Our target is a hemerythrin-like domain-containing protein from a Deltaproteobacteria bacterium.

Target sequence: MTSFDALESAHRDIVPRLQMLCDAVRDAGEKDQLVFFDEIRVRIEKAHSVDELLEPFMALSTSAFRGFAMNWESIAILDEVLETSSHISEILARGEETVH

Starting antibody Fv, with heavy (H:) and light (L:) chains each numbered sequentially: VH: EVQLVESGGGLVQPGGSLRLSCAASGFTDSLPLIHWVRQAPGKGLEWVAYILTKYGLTSYADSVKGRFTISADTSKNTAYLQMNSLRAEDTAVYYCARPDYDDDDNEMRVYWGQGTLVTVSS VL: DIQMTQSPSSLSASVGDRVTITCRASQSIINRLAWYQQKPGKAPKLLIYSASTLQSGVPSRFSGSRSGTDFTLTISSLQPEDFATYYCQQMRISRWTFGQGTKVEIK

Folding the sequences together gives this model.
């Protein structure tokens, strides 16, 4: 299975969920959380290559260390984002071809 | 009294479709987060899907992705599981479940329906 | 996804025995673990949530504990009505996972 497109998967699956997260943290009035997650969303949305995913995926994977006090809805959405980005990262690590 | 009631189960041939309903009553808020969990005869519990209704977030187990669709109508306090392309291994009792999460206490209780049986048999 | 490894798969015990069932999570779930009792033909019944908080109406002979990613359900003095299958469940992330179950049979 060589047809996995990590960039397309990030745009299709992660960007919409990050938008939902941004909506939830905005509804909660959490300005610092909104700035942090919206910057990540924009970077993934504008990425043109897998290499451009590395920094935003690292920022997601370490978001728990930021000390944000997130409400339960925001945590549920973030958990789904992290599961998806972790899944893409695992596929890249195991099946990444040196490329084309 | 809080209650979840599943309906819509029955006998169906492989490749067929069914829609399950989960009607919620007695809760003070709308239908915020609903899960479907199934149990094949003699087997353990398997999570199937959830919906977080306010933001439209859905998630599916790999075994059902592409075939099942979870949705909700909050005006009716009802969640749905549309099951297409059914297979024998989808035979199970299907439960809906609703976590009741308290941010202040980090406590989470879960309410379960009584289940509805889906039998997929040729 | 988070895997829950439950043991034993089954056990037989006498009325009055102390029974211990364990679950291990493949990663930290903090205290977000529930224990259920299930009897044939019935939905799972919540016994314990948040690893150690007893659900209302559940007899005090049931208790839960946590050590890191290891979780334990204890029945201090087994009663005839405790014949059932028991499951653990992680609720740390919304993609729920369950232990495979432990069937408790009364001698």
């Amino acid at each position: 299975m060589t047809s996995f497109d990590a960039l397309e998967s990030a745009h299709r699956d992660i960007v919409p969920r990050l938008q939902m997260l941004c909506d939830a943290v905005r509804d909660a009035g959490e300005k610092d959380q909104l700035v942090f997650f919206d910057e990540i969303r924009v970077r993934i949305e504008k990425a043109h290559s897998v290499d451009e995913l590395l920094e935003p995926f690292m920022a997601l994977s370490t978001s728990a260390f930021r000390g944000f006090a997130m409400n339960w809805e925001s945590i549920a959405i973030l958990d789904e984002v992290l599961e998806t980005s972790s899944h893409i990262s695992e596929i890249l690590a195991r099946g990444e071809e040196t490329v084309h | 009294e809080v209650q979840l009631v599943e309906s819509g189960g029955g006998l169906v041939q492989p490749g067929g479709s069914l829609r399950l309903s989960c009607a919620a009553s007695g809760f003070t808020d709308s239908l915020p987060l609903i899960h479907w969990v199934r149990q094949a005869p003699g087997k353990g519990l398997e999570w199937v899907a959830y919906i977080l209704t306010k933001y439209g977030l859905t998630s599916y187990a790999d075994s059902v992705k592409g075939r099942f669709t979870i949705s909700a109508d909050t005006s009716k306090n009802t969640a749905y599981l549309q099951m297409n392309s059914l297979r024998a291994e989808d035979t199970a009792v299907y439960y809906c479940a609703r976590p009741d999460y308290d941010d202040d206490d980090n406590e989470m209780r879960v309410y379960w329906g009584q289940g509805t049986l889906v039998t997929v048999s040729s | 996804d988070i895997q829950m490894t439950q043991s034993p798969s089954s056990l037989s015990a006498s009325v009055g025995d102390r029974v211990t069932i364990t679950c291990r999570a493949s990663q930290s779930i903090i205290n977000r673990l529930a224990w259920y009792q299930q009897k044939p033909g019935k939905a799972p019944k919540l016994l314990i949530y948040s690893a150690s908080t007893l659900q209302s109406g559940v007899p005090s002979r049931f208790s839960g504990s946590r050590s890191g990613t290891d979780f334990t359900l204890t029945i201090s003095s087994l009663q005839p009505e405790d014949f059932a299958t028991y499951y653990c469940q992680q609720m740390r992330i919304s993609r729920w996972t369950f232990g495979q179950g432990t069937k408790v049979e009364i001698k």

Every structure and outcome here is a model's prediction, not an experimental result.

We begin in CDR-L3 with L:I93→T, which is predicted to be a better binder. The isoleucine rests against D79 of the target, whose residues carry no prefix, while the threonine only grazes it. A smaller, polar side chain may be more comfortable beside a carboxylate, though no new contact explains the gain. This mutant becomes our working design.

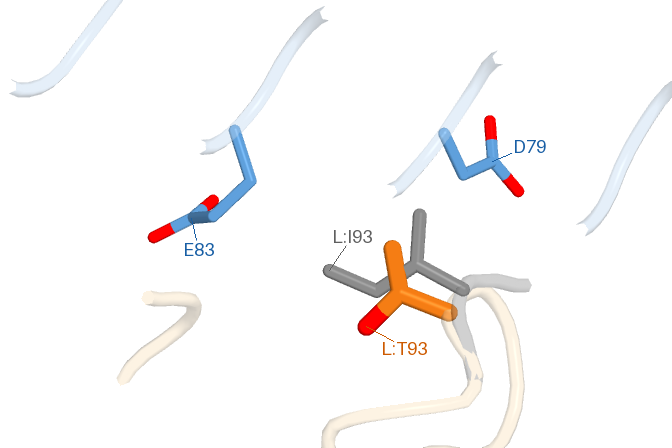
L:I93→T beside D79 and E83, with the old side chain gray, the new one orange and the target's residues blue. These views use one predicted model apiece and draw its polar contacts as dashes; the text goes by what most predictions agree on, which may be fewer bonds.

The mutant with H:Y101→F and L:R95→L is predicted to bind far less strongly. The model cannot place it reliably, so we have only the old contacts to go on: H:Y101, in CDR-H3, lies against W72, and L:R95, in CDR-L3, against E80. We remove a hydroxyl and a positive charge together and cannot divide the blame. We keep neither edit.

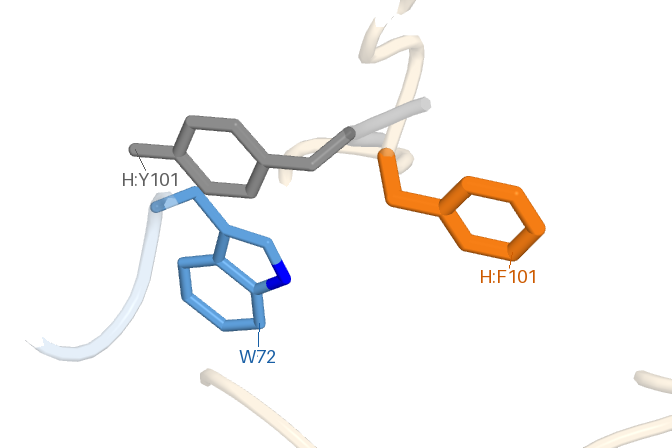
H:Y101→F near W72, with the mutant laid onto the earlier design's pose.

For H:D105→G, H:E107→I and L:T93→I together, the predicted outcome for target engagement is an improvement. Neither CDR-H3 acid has a steady contact beforehand; afterwards, the glycine brushes W72 and H:I107 still has no partner. The restored L:I93 lies against D79 and E83. L:R95 gains a salt bridge to E80, while H:D103 loses its hydrogen bond to W72.

Shedding negative charge plausibly helps against such an acidic surface, but no edit is isolated here. All three go into the working design.

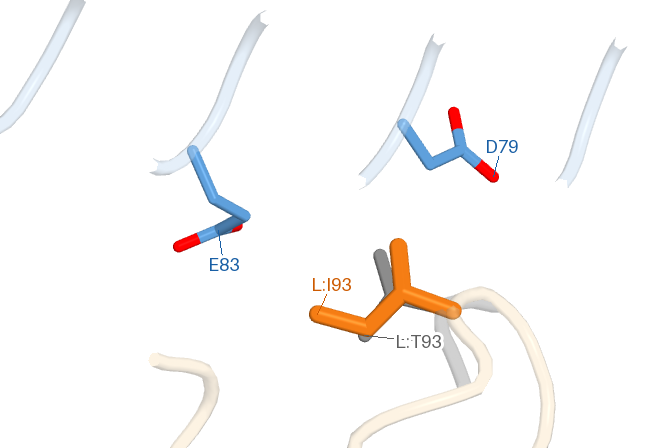
L:T93→I beside D79 and E83.

Swapped into the working design alone, L:R95→L is expected to impair binding. Leucine touches E80 and E83 but cannot keep the arginine's salt bridge to E80, and H:Y50 loses its hydrogen bond to that same glutamate. The neighbors rearrange: L:R92 moves its salt bridge from D79 to E83, L:R32 pairs with D79, and L:I93 no longer packs there. Apparently the new pairings do not make up for the losses, and the arginine stays.

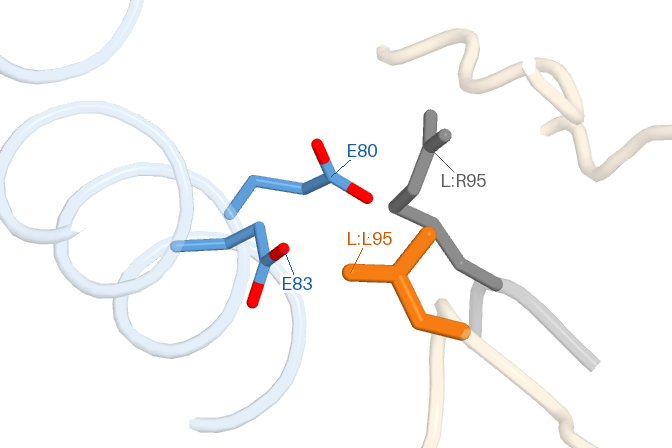
L:R95→L beside E80 and E83.

Predicted affinity for the mutant with H:L33→T and H:L57→F goes sharply down. In the working design, H:L33 in CDR-H1 meets W72, and H:L57 in CDR-H2 nestles among R17, M20, I77 and E80. Threonine offers less nonpolar surface, and phenylalanine needs more room. Either might upset the fit, but there is no trustworthy pose to inspect. We leave both behind.

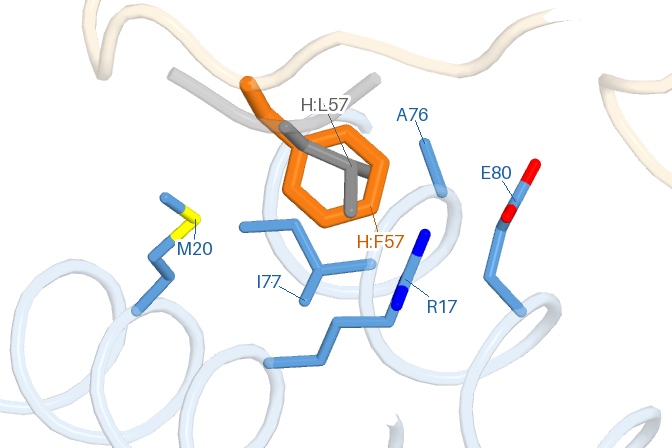
H:L57→F with R17, M20, A76, I77 and E80.

Now take H:L52→I with H:G56→N, both in CDR-H2: modelled as a much worse binder. The leucine sits against W72, E73 and I77, whereas isoleucine only skims A76 and I77. Position H:56 grazes M20 either way. H:Y55 also loses its packing against D27, and the L:R95 salt bridge to E80 disappears. Branching nearer the backbone may spoil the fit at H:52, or replacing glycine may strain the loop. Neither edit is kept.

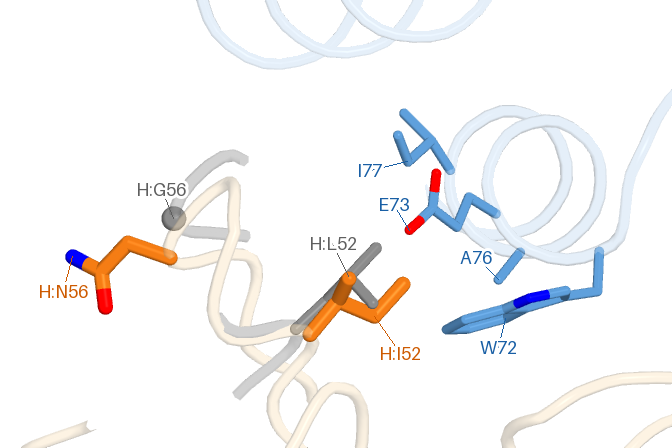
H:L52→I and H:G56→N with W72, E73, A76 and I77.

The mutant carrying H:L52→N and H:Y101→W is expected to bind much less strongly, and the model finds no dependable placement for it. Both original side chains lean on W72. Asparagine puts a polar amide into a largely nonpolar contact, while tryptophan asks for extra space. Either could disturb the packing around W72, and our working design stays as it is.

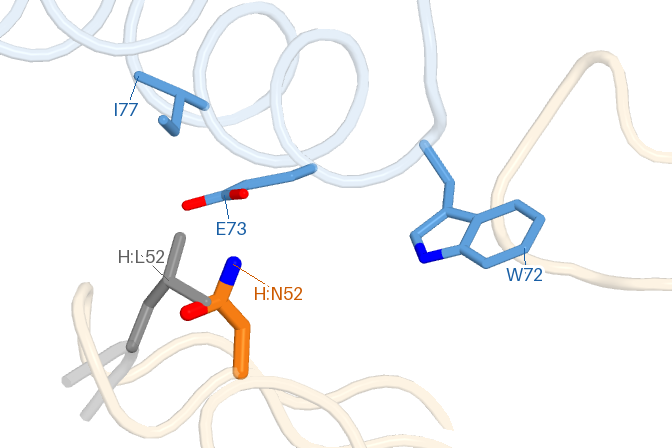
H:L52→N with W72, E73 and I77.

With H:Y50→N and H:G56→W, the computed outcome for engagement is a loss. The tyrosine in CDR-H2 hydrogen-bonds to E80, which the shorter asparagine seems unable to reach. The tryptophan finds no steady partner, even where glycine brushed M20. H:Y55 stops packing against D27, and L:R92 and L:I93 lose their salt bridge and packing, respectively, with D79. We set this pair aside.

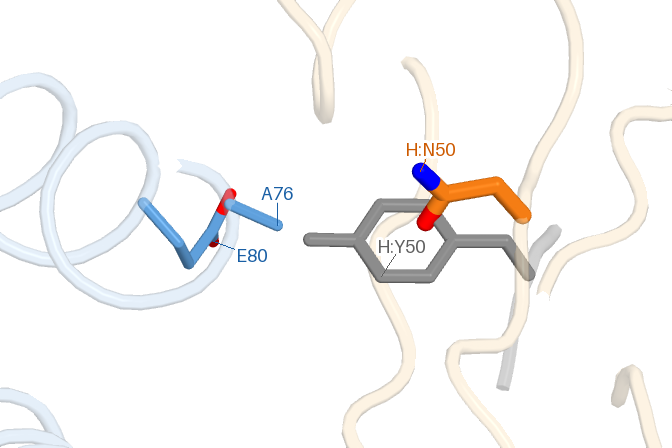
H:Y50→N near A76 and E80.

Swapped into the working design, H:L33→M with H:Y50→N is predicted to leave binding about the same. Methionine takes over the leucine's contact with W72, and asparagine again makes no lasting contact. H:D103 gains a backbone hydrogen bond with W72, L:I93 shifts from D79 to W72, and L:R92 switches from D79 to E83. H:T58 loses its backbone hydrogen bond to R17.

So the bond from H:Y50 to E80 looks dispensable, at least in this company. With no clear gain, we do not adopt the pair.

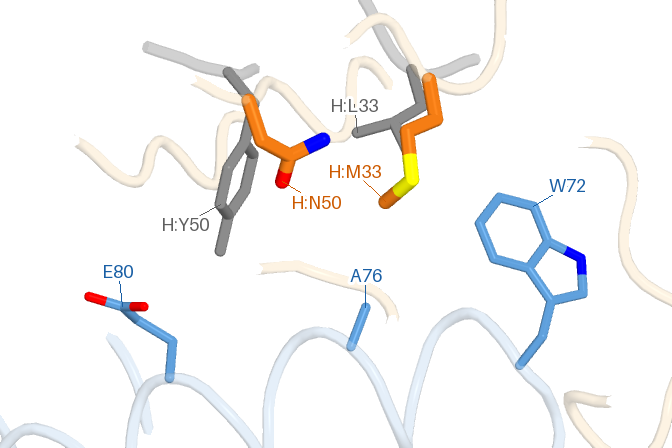
H:L33→M and H:Y50→N with W72, A76 and E80.

Predicted affinity for the mutant combining H:Y50→Q, H:Y55→I and H:G105→S falls steeply, and no convincing pose emerges. H:Y50 bonds to E80 and H:G105 just reaches W72, but look at H:Y55. This CDR-H2 tyrosine spreads across M20, D23, A24, D27, E73 and I77, and hydrogen-bonds to D27. Isoleucine has neither the broad ring nor the hydroxyl, which makes it a natural suspect, though it is not tested alone. None of these edits survives.

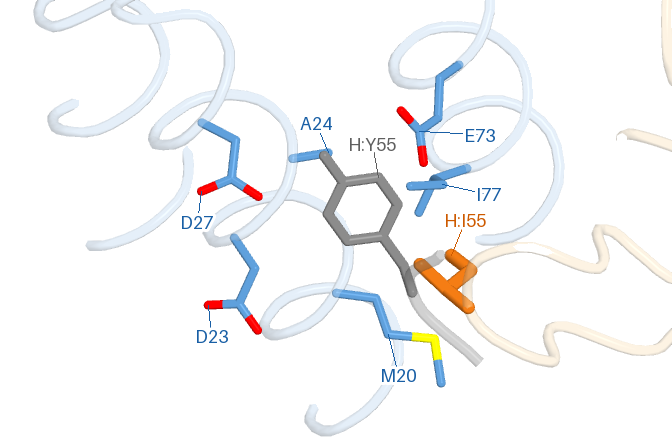
H:Y55→I with M20, D23, A24, D27, E73 and I77.

Next comes H:L57→Y with L:R95→N: predicted to be a far worse binder. Here the antibody docks differently. The tyrosine leaves the leucine's niche to lie against Q19, M20 and D23, hydrogen-bonding to D23. The asparagine bonds to R17, where the arginine had paired with E80. New hydrogen bonds need not mean progress: these may simply reflect an original fit that no longer works. We keep the working design.

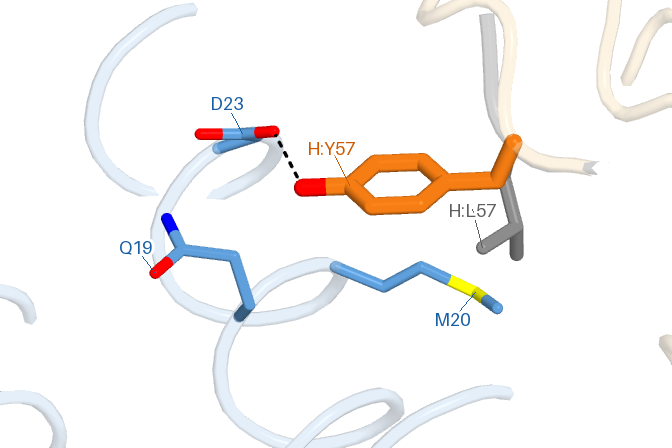
H:L57→Y with Q19, M20 and D23, the old binder laid onto the new pose.

The mutant with H:L33→H and L:R95→L is predicted to bind more strongly. Histidine keeps the contact with W72, and L:L95 rests on E83, giving up E80. We have seen the rest before: L:R32 pairs with D79, L:R92 packs on D79 and bridges to E83, L:I93 stops packing on D79, and H:Y50 releases E80.

Since L:R95→L alone is a predicted loss in the same background, the histidine appears to make the difference, alone or in concert with the leucine. Its ring may suit the indole of W72, although the contacts do not settle this. Both edits enter the working design.

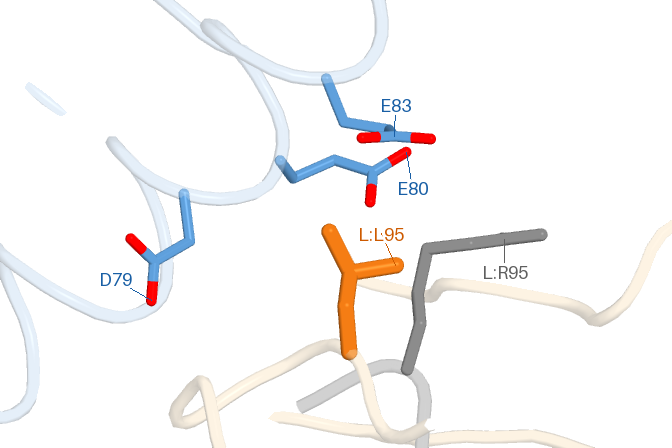
L:R95→L with D79, E80 and E83.

For L:L95→K, the predicted outcome for engagement is a large loss. You might expect lysine to thrive among acids, yet it forms no salt bridge and only grazes E83, where leucine sits snugly. L:I93 regains packing with D79, but hydrogen bonds vanish from H:T58 to R17, H:S59 to E80 and L:D1 to E83. Arginine serves here in earlier designs, so shape and placement seem to matter more than charge alone. The leucine stays.

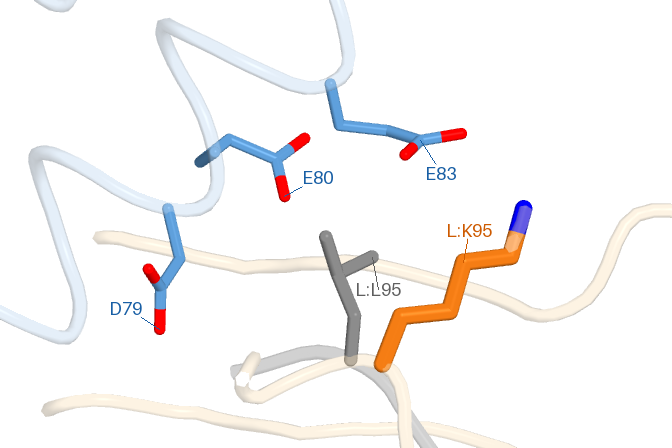
L:L95→K with D79, E80 and E83.

Swapped into the working design by itself, H:L57→F is expected to impair binding severely. The ring keeps M20 and E80 but loses R17 and I77. The effect spreads along CDR-H2: H:K54 loses its salt bridge to D27, and H:Y55 loses both its packing on D23 and its hydrogen bond to D27. L:R92 gains a bond to the D79 backbone, evidently too little in return. A ring seems too bulky for this niche, consistent with the earlier aromatic mutants, so we keep leucine.

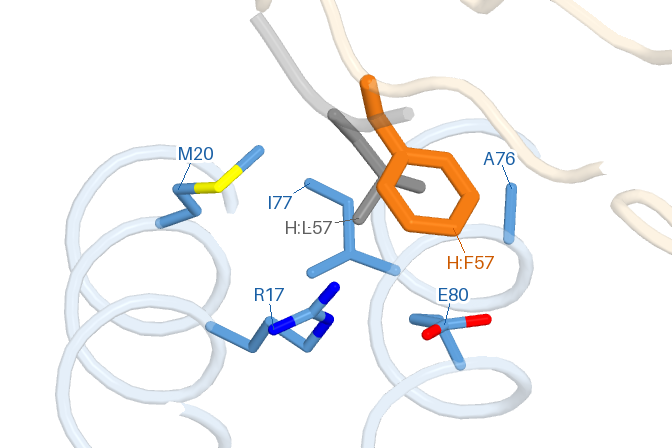
H:L57→F with R17, M20, A76, I77 and E80.

Predicted affinity for the mutant with H:Y101→M, H:D103→E and L:R92→Y stays about the same. Methionine still meets W72, while the glutamate loses the aspartate's faint contact with N71 and W72. L:Y92 keeps the packing against D79 but cannot form the salt bridge to E83. L:S94 gains a hydrogen bond to the E80 backbone and L:L95 reaches D79, while H:K54 releases D27. Gains and losses may cancel, and we do not carry these edits forward.

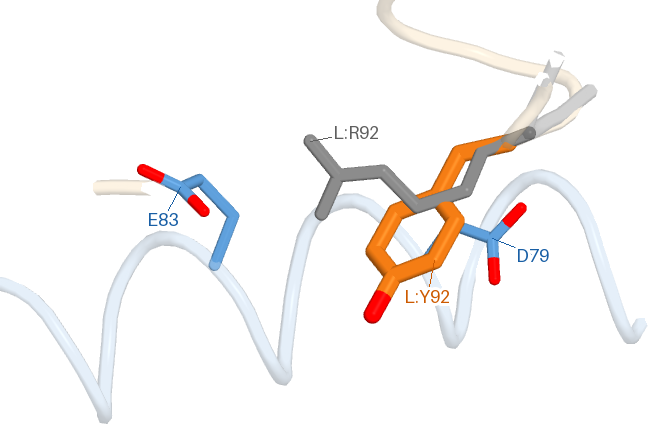
L:R92→Y beside D79 and E83.

Our best design therefore differs from the start by H:L33→H, H:D105→G, H:E107→I and L:R95→L. It is predicted to bind far better, with a confidently modelled interface.

Final sequence: VH: EVQLVESGGGLVQPGGSLRLSCAASGFTDSLPHIHWVRQAPGKGLEWVAYILTKYGLTSYADSVKGRFTISADTSKNTAYLQMNSLRAEDTAVYYCARPDYDDDGNIMRVYWGQGTLVTVSS VL: DIQMTQSPSSLSASVGDRVTITCRASQSIINRLAWYQQKPGKAPKLLIYSASTLQSGVPSRFSGSRSGTDFTLTISSLQPEDFATYYCQQMRISLWTFGQGTKVEIK

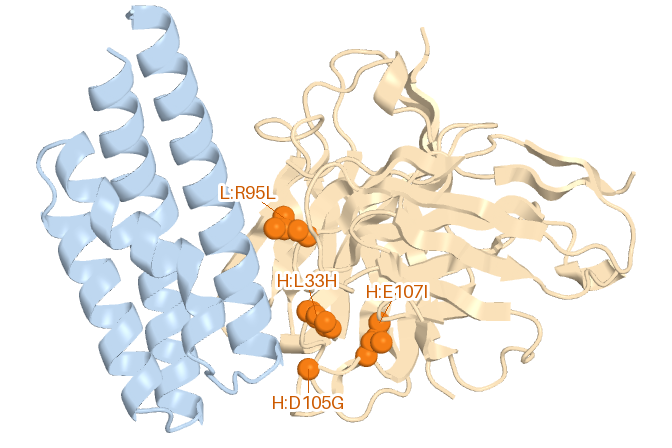
The final complex, with the target pale blue, the binder pale orange and the side chains that differ from the start as orange spheres.

So what does this target want? The predictions favor a close fit of CDR-H2 against its helices: leucine at H:52 against W72, E73 and I77, leucine at H:57 between R17, M20, I77 and E80, and tyrosine at H:55, packing broadly and bonding to D27. H:K54, H:T58 and H:S59 add polar links to D27, R17 and E80. Around W72, they favor rings and nonpolar surface from H:P32, H:H33, H:Y101 and L:I93, with methionine apparently tolerated at H:33 and H:101.

Along the acidic stretch, the favored arrangement has L:R32 pairing with D79, L:R92 with E83, and L:S94 bonding to the A76 backbone, although L:R92 looks replaceable. Leucine at L:95 is favored when histidine occupies H:33, and CDR-H3 seems better off without its idle acids at H:105 and H:107.

The predictions argue against an aromatic ring at H:57 and lysine at L:95. With less certainty, because those edits come only in combinations, they also discourage replacing H:L52, H:Y55 or H:G56.